# Designing a minibinder against a Gag p24 domain protein

The target is a retroviral Gag protein containing a p24 C-terminal domain, from the barn swallow, Hirundo rustica rustica. Its site combines an extended strand near the N-terminus with neighbouring helices and loops.

Target sequence: MACADWARSATLAFPVRVGGRGGNPRTYSLVNPKDVQAIVKAITDRGINSAMVSTLIDSVFGGDDMLPFDIKQTCRLIFDGAGMIVFKQEWEDNCAKQLALVTGADHPLHGSSLQRLMGTDPTTITPQAQAKGLRAHEVMTTTRAAREAIRSASMVIAKPSPWSTIKQSESESFTQFVDRLQAALDSSALPSEAKGPVLAECLRQQCNSGTRSFYSHYHPGPISQT

Starting binder, 80 residues: SDEDEEDGEGFVKVKNSKGKPIFFNISFHLKKGEVTIEDLKYSDNNEDVDMDDEELMEILRPAVLEYLYEVEYGVSDDDQ

Computed backbone of the complex, before any changes:
Amino acid sequence: MACADWARSATLAFPVRVGGRGGNPRTYSLVNPKDVQAIVKAITDRGINSAMVSTLIDSVFGGDDMLPFDIKQTCRLIFDGAGMIVFKQEWEDNCAKQLALVTGADHPLHGSSLQRLMGTDPTTITPQAQAKGLRAHEVMTTTRAAREAIRSASMVIAKPSPWSTIKQSESESFTQFVDRLQAALDSSALPSEAKGPVLAECLRQQCNSGTRSFYSHYHPGPISQT
Amino acid sequence: SDEDEEDGEGFVKVKNSKGKPIFFNISFHLKKGEVTIEDLKYSDNNEDVDMDDEELMEILRPAVLEYLYEVEYGVSDDDQ
């Protein structure tokens, strides 16, 4: 059986426009795919911490109008698995800090929650429900929290990342590979909560062809990383 | 309104076997929960992708369906 030219653990996330018939547009603005494409190309060409990438991210997020759904989809395209894990943790922390400042019914975030700002509240779980149900100040708050989280995550993953360069050599056992990755992660600046998930992602993405071939034969399950 | 069929377009990231992200511009047709990929181009140079690459199509069709499901019913907390 020919092995896949594509990783079974591929992560797919994208902003998609589904048009209504007869010029019936959606009731909310989606992130323009061309803006996200420009960010991604700039990251590839210049690196995530470059001035051009920073300017493009500020332009897209600076409108203070991104729904939690749009934030997630955009960041899935910007970051790899490790970066996305760090980003989500920072985004959640930033949202929690803003909620902690709520002191009474006159505060614009009164009645909000971490679940509403992160897009996990059942009443605002879809982008349409978010557009209808989230207040403007909630959208502004979560967009600003995400913009800061992108900055924080970009600084973490742009530093020399010993774990991201550790690839299993052809002569290296899986156990030796895991040990090297674990040592690099243990000494890293990654938040403790991110180290386990990042290890798992690195094992999947950076193993050698022998290990990858073994797992493809033995565990040919569906692609679950979309 | 005509609810049988819809068209969509998007931007998709797929990692190759070496873990390098490859980006595509995708156009698709949705009919009764089934996705047909109508056009696929590499995002960086806009060149056509081989539409007979069944391995890639088998990755993309479920990914489009999963995204559309997330739009319709919400995102699970499991981001990959």
């Amino acid at each position: 059986m020919a092995c896949a030219d594509w990783a079974r653990s591929a992560t797919l996330a994208f902003p998609v426009r589904v048009g209504g018939r007869g010029g019936n547009p959606r009731t909310y603005s989606l992130v323009n795919p061309k803006d996200v494409q420009a960010i991604v190309k700039a990251i590839t060409d210049r690196g995530i911490n470059s001035a051009m990438v920073s300017t493009l991210i500020d332009s897209v997020f600076g409108g203070d109008d991104m729904l939690p759904f749009d934030i997630k989809q955009t960041c899935r395209l910007i970051f790899d698995g490790a970066g996305m894990i760090v980003f989500k943790q920072e985004w959640e922390d930033n949202c929690a800090k803003q909620l902690a400042l709520v002191t009474g019914a006159d505060h614009p975030l009164h009645g909000s929650s971490l679940q509403r700002l992160m897009g996990t509240d059942p009443t605002t779980i879809t982008p349409q429900a978010q557009a209808k149900g989230l207040r403007a100040h909630e959208v502004m708050t979560t967009t600003r929290a995400a913009r800061e989280a992108i900055r924080s995550a970009s600084m973490v993953i742009a530093k020399p990342s010993p774990w991201s360069t550790i690839k299993q050599s052809e002569s290296e056992s899986f156990t030796q590979f895991v040990d090297r990755l674990q040592a690099a992660l243990d000494s890293s600046a990654l938040p403790s909560e991110a180290k386990g998930p990042v290890l798992a992602e690195c094992l999947r993405q950076q193993c050698n062809s022998g290990t990858r071939s073994f797992y493809s034969h033995y565990h040919p399950g569906p692609i679950s990383q979309t | 309104s005509d609810e049988d069929e819809e068209d969509g377009e998007g931007f998709v990231k797929v990692k190759n076997s070496k873990g390098k992200p490859i980006f595509f511009n995708i156009s698709f047709h949705l009919k009764k929960g089934e996705v047909t990929i109508e056009d696929l181009k590499y995002s960086d140079n806009n060149e056509d992708v081989d539409m007979d690459d069944e391995e890639l199509m088998e990755i993309l069709r479920p990914a489009v369906l999963e995204y559309l499901y997330e739009v319709e019913y919400g995102v699970s907390d499991d981001d990959q």

Every structure and binding effect here is computed, and none is measured. Each variant is built on and compared with the incumbent, the best design so far. Replacements are always in the binder.

## The binder's strands and the target's helical face

Does p.Lys13Phe/p.Pro21Trp weaken binding? Lys13 hydrogen-bonds to the backbone of target Arg76 and Phe79, while Pro21 has no steady contact. No, it is predicted to strengthen it, and this variant becomes the incumbent. Phe13 packs against target Gln37 and Leu77, and Trp21 against target Val40 and Leu77. Covering this greasy patch with rings probably outweighs the lost hydrogen bonds.

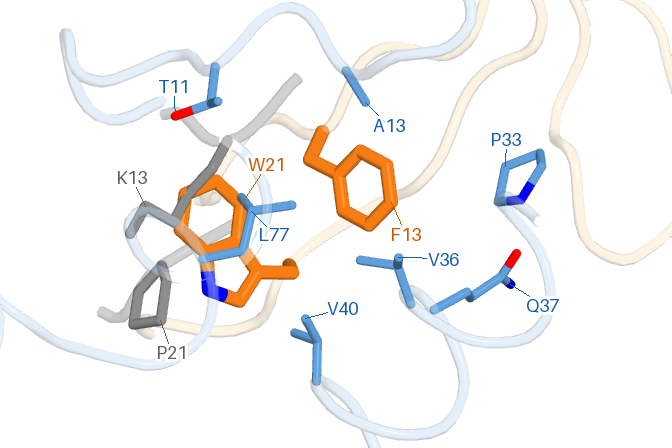
p.Lys13Phe/p.Pro21Trp near target Gln37, Val40 and Leu77, with old side chains gray, new ones orange and target residues blue. Here and below, any dashes link polar atoms that lie close in one sampled model; the text goes by what most predictions agree on, which may be fewer bonds.

Is p.Asp7Asn/p.Val64Ile affinity-enhancing, affinity-reducing or affinity-neutral? Asp7 pairs backbones with target Gly19, and Val64 rests on target Leu12. It is neutral in the prediction, so the incumbent stays. Ile64 only grazes that leucine, while Asn7 keeps the backbone bond, which presumably needs no particular side chain.

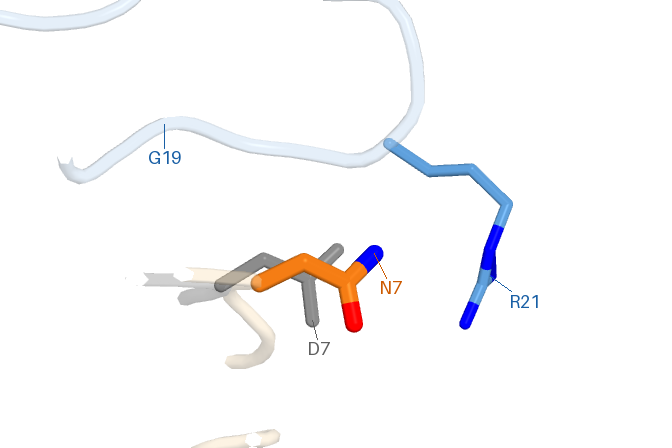
p.Asp7Asn beside target Gly19 and Arg21.

Does p.Phe11Met/p.Phe13Gln make a better, worse or equivalent binder? Phe11 lies against target Pro33, and Phe13 against target Gln37 and Leu77. The predicted binder is far worse, with no reliable placement on the target. Polar glutamine may cover the leucine poorly, although this pair cannot separate the replacements.

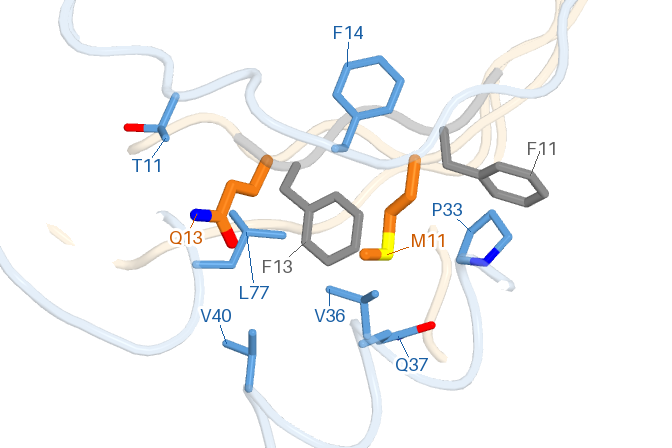
p.Phe11Met/p.Phe13Gln near target Pro33, Gln37 and Leu77.

True or false: p.Val12Thr/p.Phe23Tyr/p.Ile59Trp/p.Asp77Asn strengthens binding. Val12 touches target Leu12, Phe23 target Gln37, Val40 and Lys41, and Ile59 target Trp6; Asp77 brushes target Lys88. False; predicted binding gets far weaker, and no dependable pose emerges. Added hydroxyls at packing positions or crowding beside target Trp6 could be responsible.

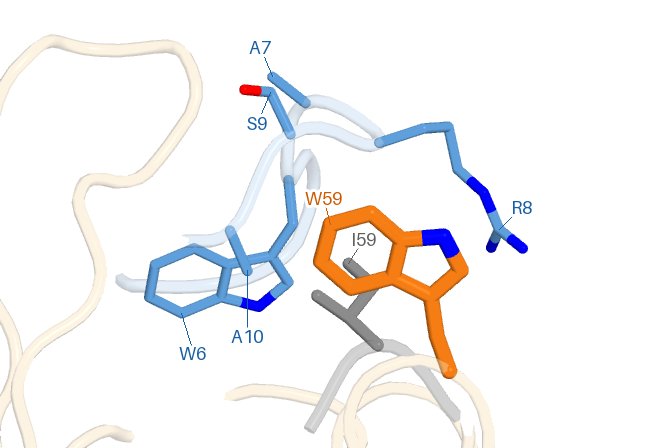
p.Ile59Trp near target Trp6 and Ala10, with the variant laid onto the earlier design's pose.

Is binding preserved in p.Gly8Tyr/p.Phe13Leu/p.Ile22Phe/p.Glu55Leu? Gly8 skims target Arg17, and Phe13 covers target Gln37 and Leu77. Ile22 and Glu55 meet target Trp6, with Glu55 near like-charged target Asp5. No, predicted binding is reduced. Phe22 and Leu55 still meet the tryptophan, and Tyr8 adds little. Leu13 packs only against target Val40, and Trp21 also loses target Leu77, so uncovering that leucine is a plausible cost.

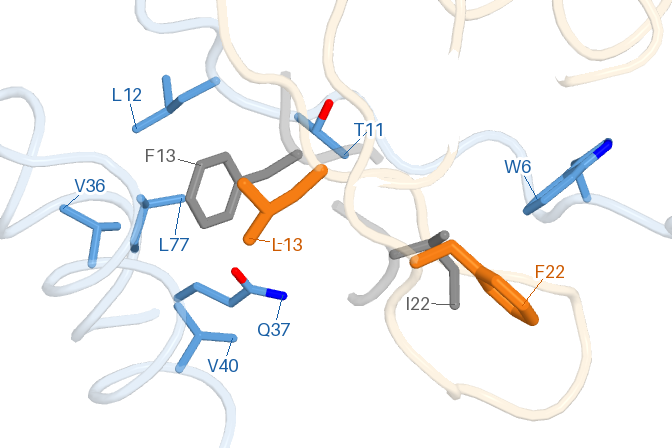
p.Phe13Leu/p.Ile22Phe with target Trp6, Val40 and Leu77.

## The first strand beside target Pro33

Does p.Phe11Met/p.Tyr42Phe weaken binding? Phe11 sits on target Pro33, while Tyr42, in the third strand, makes no lasting target contact. No, modelled binding strengthens, and both replacements are carried forward. Met11 reaches target Pro33 and Gln37 and pairs backbones with target Ala13, while Phe13 gains target Val40. Flexible methionine may let the strand settle, though Phe42, still out of contact, could help indirectly. This also points to Gln13 as the likelier problem in the earlier Met11 variant.

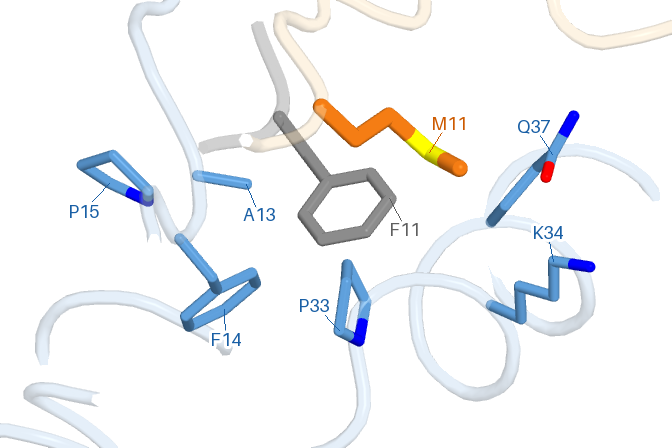
p.Phe11Met near target Ala13, Pro33 and Gln37.

Would you categorise p.Met11Gln/p.Ile22Val/p.Ala63Ile/p.Gly74Asn as enhancing, reducing or neutral for affinity? Met11 has the contacts just described, and Ile22 leans on target Trp6. Ala63 grazes target Thr11 and Leu12, and Gly74 target Ile125 and Thr126. It is strongly reducing in the prediction, and the pose becomes uncertain. An amide against target Pro33 and a shorter side chain against target Trp6 may both weaken hydrophobic packing.

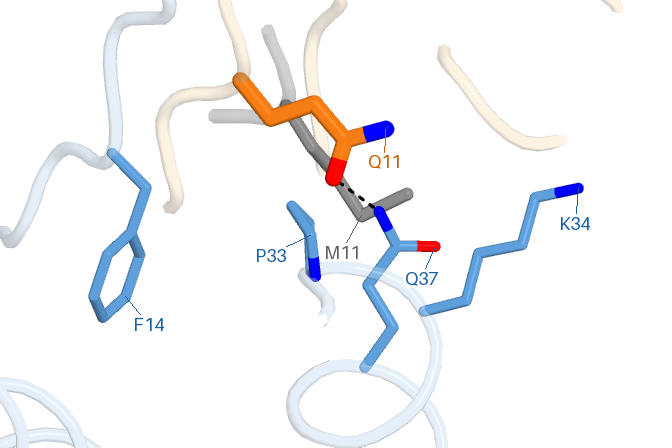
p.Met11Gln near target Pro33, Lys34 and Gln37.

Is p.Met11Tyr/p.Leu56Asp a better, worse or equivalent binder? Met11 packs against target Pro33 and Gln37, and Leu56 against target Trp6. It is computed to be far worse, with no trustworthy pose. Since position 11 has already accommodated a ring, suspicion falls on Asp56, which brings charge to a hydrophobic contact, though tyrosine's hydroxyl may also matter.

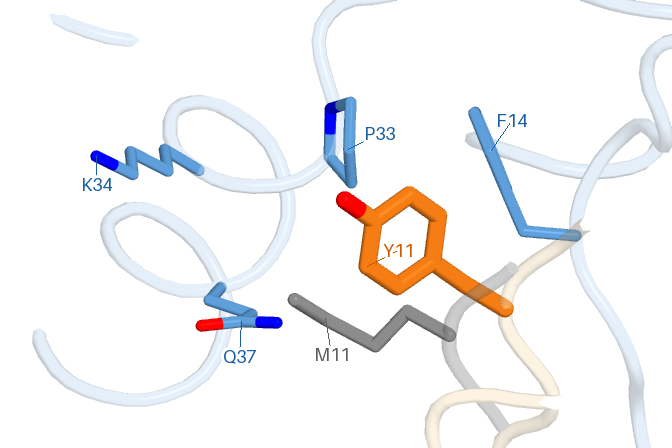
p.Met11Tyr near target Phe14, Pro33 and Gln37.

## The binder's helix, from target Trp6 to Phe69

True or false: p.Val14Leu/p.Ser17Asp/p.Ala63Val/p.Glu70Met strengthens binding. Val14 touches target Trp6, Ser17 hydrogen-bonds to the backbone of target Asp5, and Ala63 skims target Thr11 and Leu12. Glu70 hydrogen-bonds to target Gln73 and forms a salt bridge with target Arg76. True, predicted binding improves, and all four enter the incumbent. Leu14 keeps the tryptophan contact, Val63 packs against target Thr11 and Leu12, and Met70 finds target Phe69, while Asp17 barely reaches the target. Fuller hydrophobic packing seems to repay the lost polar bonds, but no single replacement can take the credit.

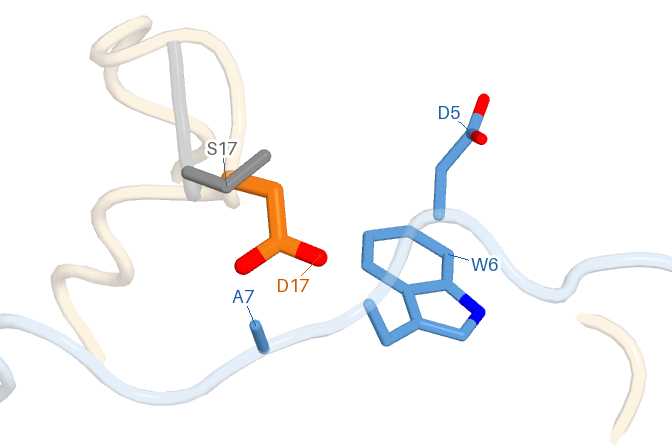
p.Ser17Asp beside target Asp5, Trp6 and Ala7.

Does binding survive p.Val12Leu/p.Phe23Tyr/p.Leu56Lys/p.Tyr67Phe? Val12 brushes target Thr11 and Leu12, and Phe23 spans target Gln37, Val40 and Lys41. Leu56 meets target Trp6, and Tyr67 target Pro15 and Phe69. No, it is greatly reduced in the model. The pose shifts, Leu12, Lys56 and Phe67 lack steady contacts, and Tyr23 retains only target Gln37. Binder Phe24 also leaves target Trp6, suggesting that charge at position 56 disturbs the cluster around that ring.

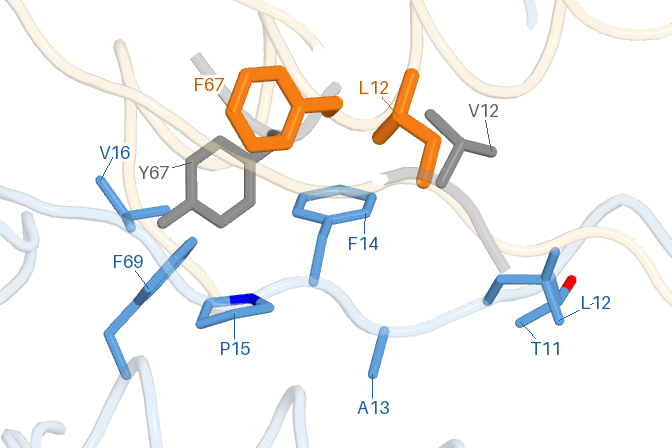
p.Val12Leu/p.Tyr67Phe with target Leu12, Pro15 and Phe69.

Does p.Met11Gln/p.Lys15Arg/p.Tyr67Phe/p.Glu72Tyr weaken binding? Met11 covers target Pro33, Lys34 and Gln37, and Lys15 pairs backbones with target Ser9. Tyr67 rests on target Pro15 and Phe69, while Glu72 grazes target Arg26 and Thr126. Yes, the predicted loss is large. In a shifted pose, Gln11 keeps only target Pro33, Arg15 moves to target Thr11 and Leu77, Phe67 slides toward target Leu12 and Phe14, and Tyr72 meets target Val18. These contacts apparently cannot compensate for Leu14 leaving target Trp6 and Trp21 leaving target Leu77.

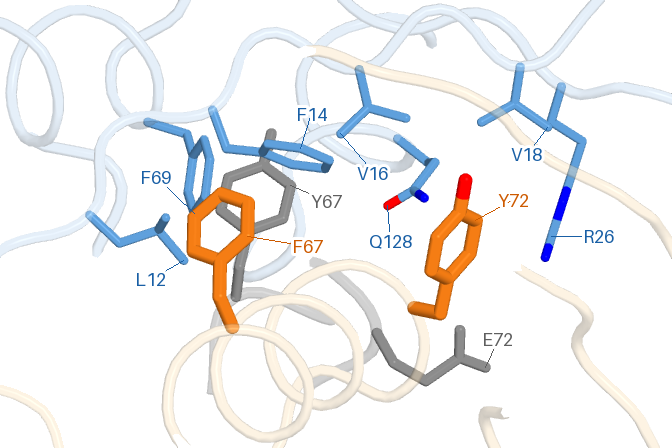
p.Tyr67Phe/p.Glu72Tyr near target Phe14, Val18 and Phe69.

Does p.Glu6Asp/p.Tyr67Phe enhance affinity, reduce it or leave it unchanged? Glu6 forms salt bridges with target Arg17 and Arg26, and Tyr67 lies against target Pro15 and Phe69. It reduces predicted affinity. The shorter Asp6 holds target Arg17 but loses target Arg26. Phe67 keeps its partners and adds target Tyr28, yet binder Phe24, Asp53 and Leu56 lose target Trp6 as other residues move in. The missing salt bridge may matter; the contacts do not explain the rearrangement.

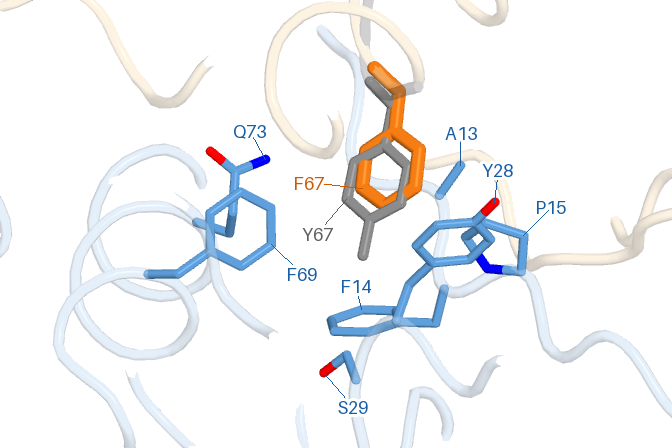
p.Tyr67Phe with target Pro15, Tyr28 and Phe69.

How does p.Met70Gly/p.Val75Ala rate: better, worse or equivalent? Met70 packs against target Phe69, and Val75 lightly touches target Phe69, Lys72 and Ile125. It rates far worse in the prediction. Gly70 and Ala75 only skim the target, and binder Val71 loses target Tyr28, Phe69 and Pro127, despite new salt bridges from binder Glu66 and Glu72 to target Arg76. Glycine removes packing and tends to destabilise helices, which may loosen this end.

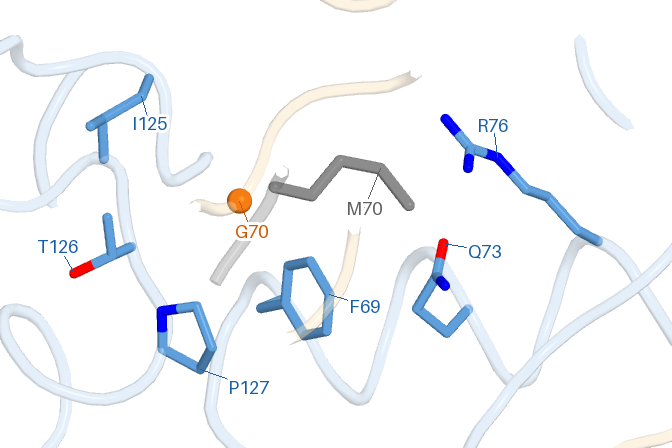
p.Met70Gly near target Phe69, Ile125 and Pro127.

True or false: p.Asp2Ser/p.Trp21Ile/p.Tyr67Met/p.Met70Gln strengthens binding. Asp2 has no steady partner, Trp21 covers target Val40 and Leu77, Tyr67 meets target Pro15 and Phe69, and Met70 shares that phenylalanine. False; computed binding gets much weaker. Ser2 stays unengaged, Ile21 barely reaches target Val40, Met67 lies on target Ala13 and Pro15, and Gln70 hydrogen-bonds to target Gln73. Losing cover over both target Leu77 and Phe69 is the likely cost.

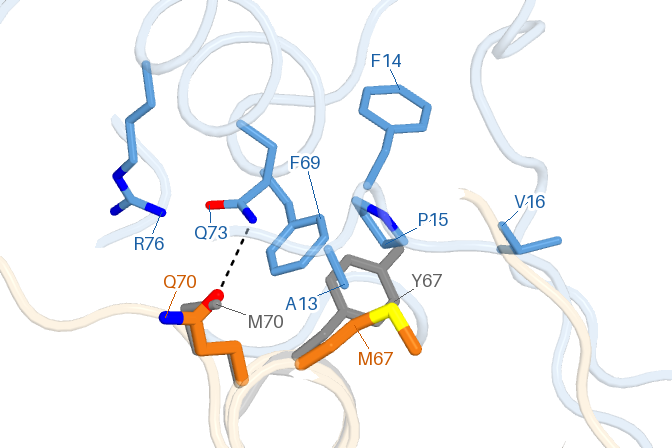
p.Tyr67Met/p.Met70Gln near target Pro15, Phe69 and Gln73.

Is binding preserved in p.Gly10Phe/p.Phe23Tyr/p.Tyr67Phe/p.Leu68Val? Gly10 skims target Phe14, Pro15 and Val16, and Leu68 target Arg17. Phe23 packs against target Gln37, Val40 and Lys41, and Tyr67 against target Pro15 and Phe69. No, predicted binding falls sharply. Tyr23 keeps its partners and Val68 loses contact, while Phe10 and Phe67 both meet target Phe14. Binder Lys15 loses its backbone bond to target Ser9, so bulk at position 10 may disturb the strand pairing.

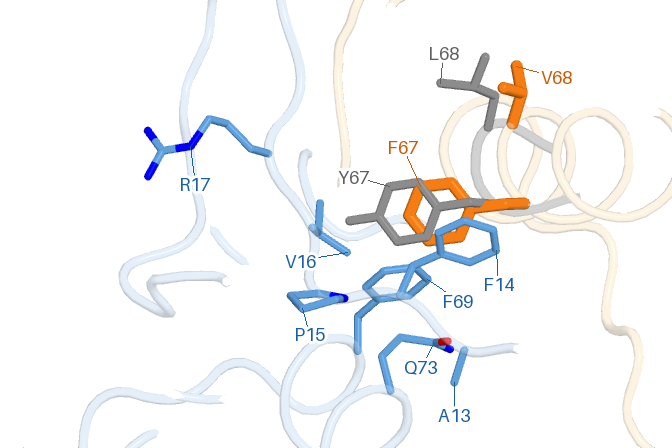
p.Tyr67Phe/p.Leu68Val near target Phe14, Arg17 and Phe69.

## The whole interface

The best design carries p.Phe11Met/p.Lys13Phe/p.Val14Leu/p.Ser17Asp/p.Pro21Trp/p.Tyr42Phe/p.Ala63Val/p.Glu70Met. It is predicted to bind far better than the starting design, with a confidently modelled interface.

Its sequence: SDEDEEDGEGMVFLKNDKGKWIFFNISFHLKKGEVTIEDLKFSDNNEDVDMDDEELMEILRPVVLEYLYMVEYGVSDDDQ

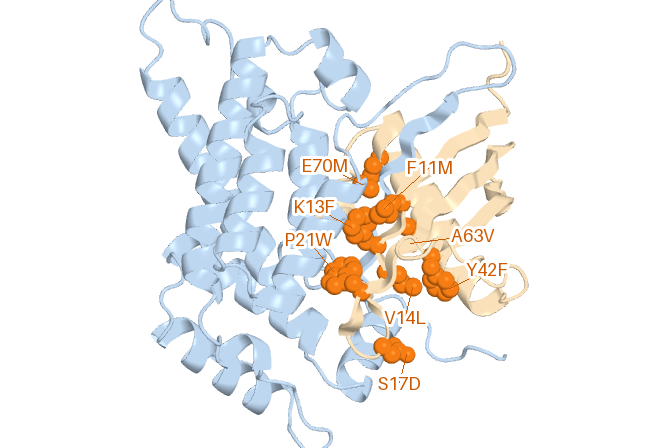
The final complex, with the target pale blue, the binder pale orange and side chains that differ from the start as orange spheres.

The predictions favor a binder that pairs its first strand with the target's backbone and covers the hydrophobic patches around it. Aromatic Phe13, Trp21 and Phe23 suit the face bearing target Val40 and Leu77, with flexible Met11 beside target Pro33. Target Trp6 is best surrounded by nonpolar side chains at binder positions 14, 22, 24, 56 and 59. Along the binder's helix, Val63 fits against target Leu12, while Tyr67, Met70 and Val71 gather around target Phe69. At the edge, Glu6 has the length to reach target Arg17 and Arg26.

The predictions disfavor charge at binder position 56, glutamine at 11 or 13, smaller side chains at 13 or 21, and glycine at 70. Every variant that replaces Tyr67 or adds a hydroxyl to Phe23 also fares worse. Because these replacements all come in combinations, each warning remains an inference.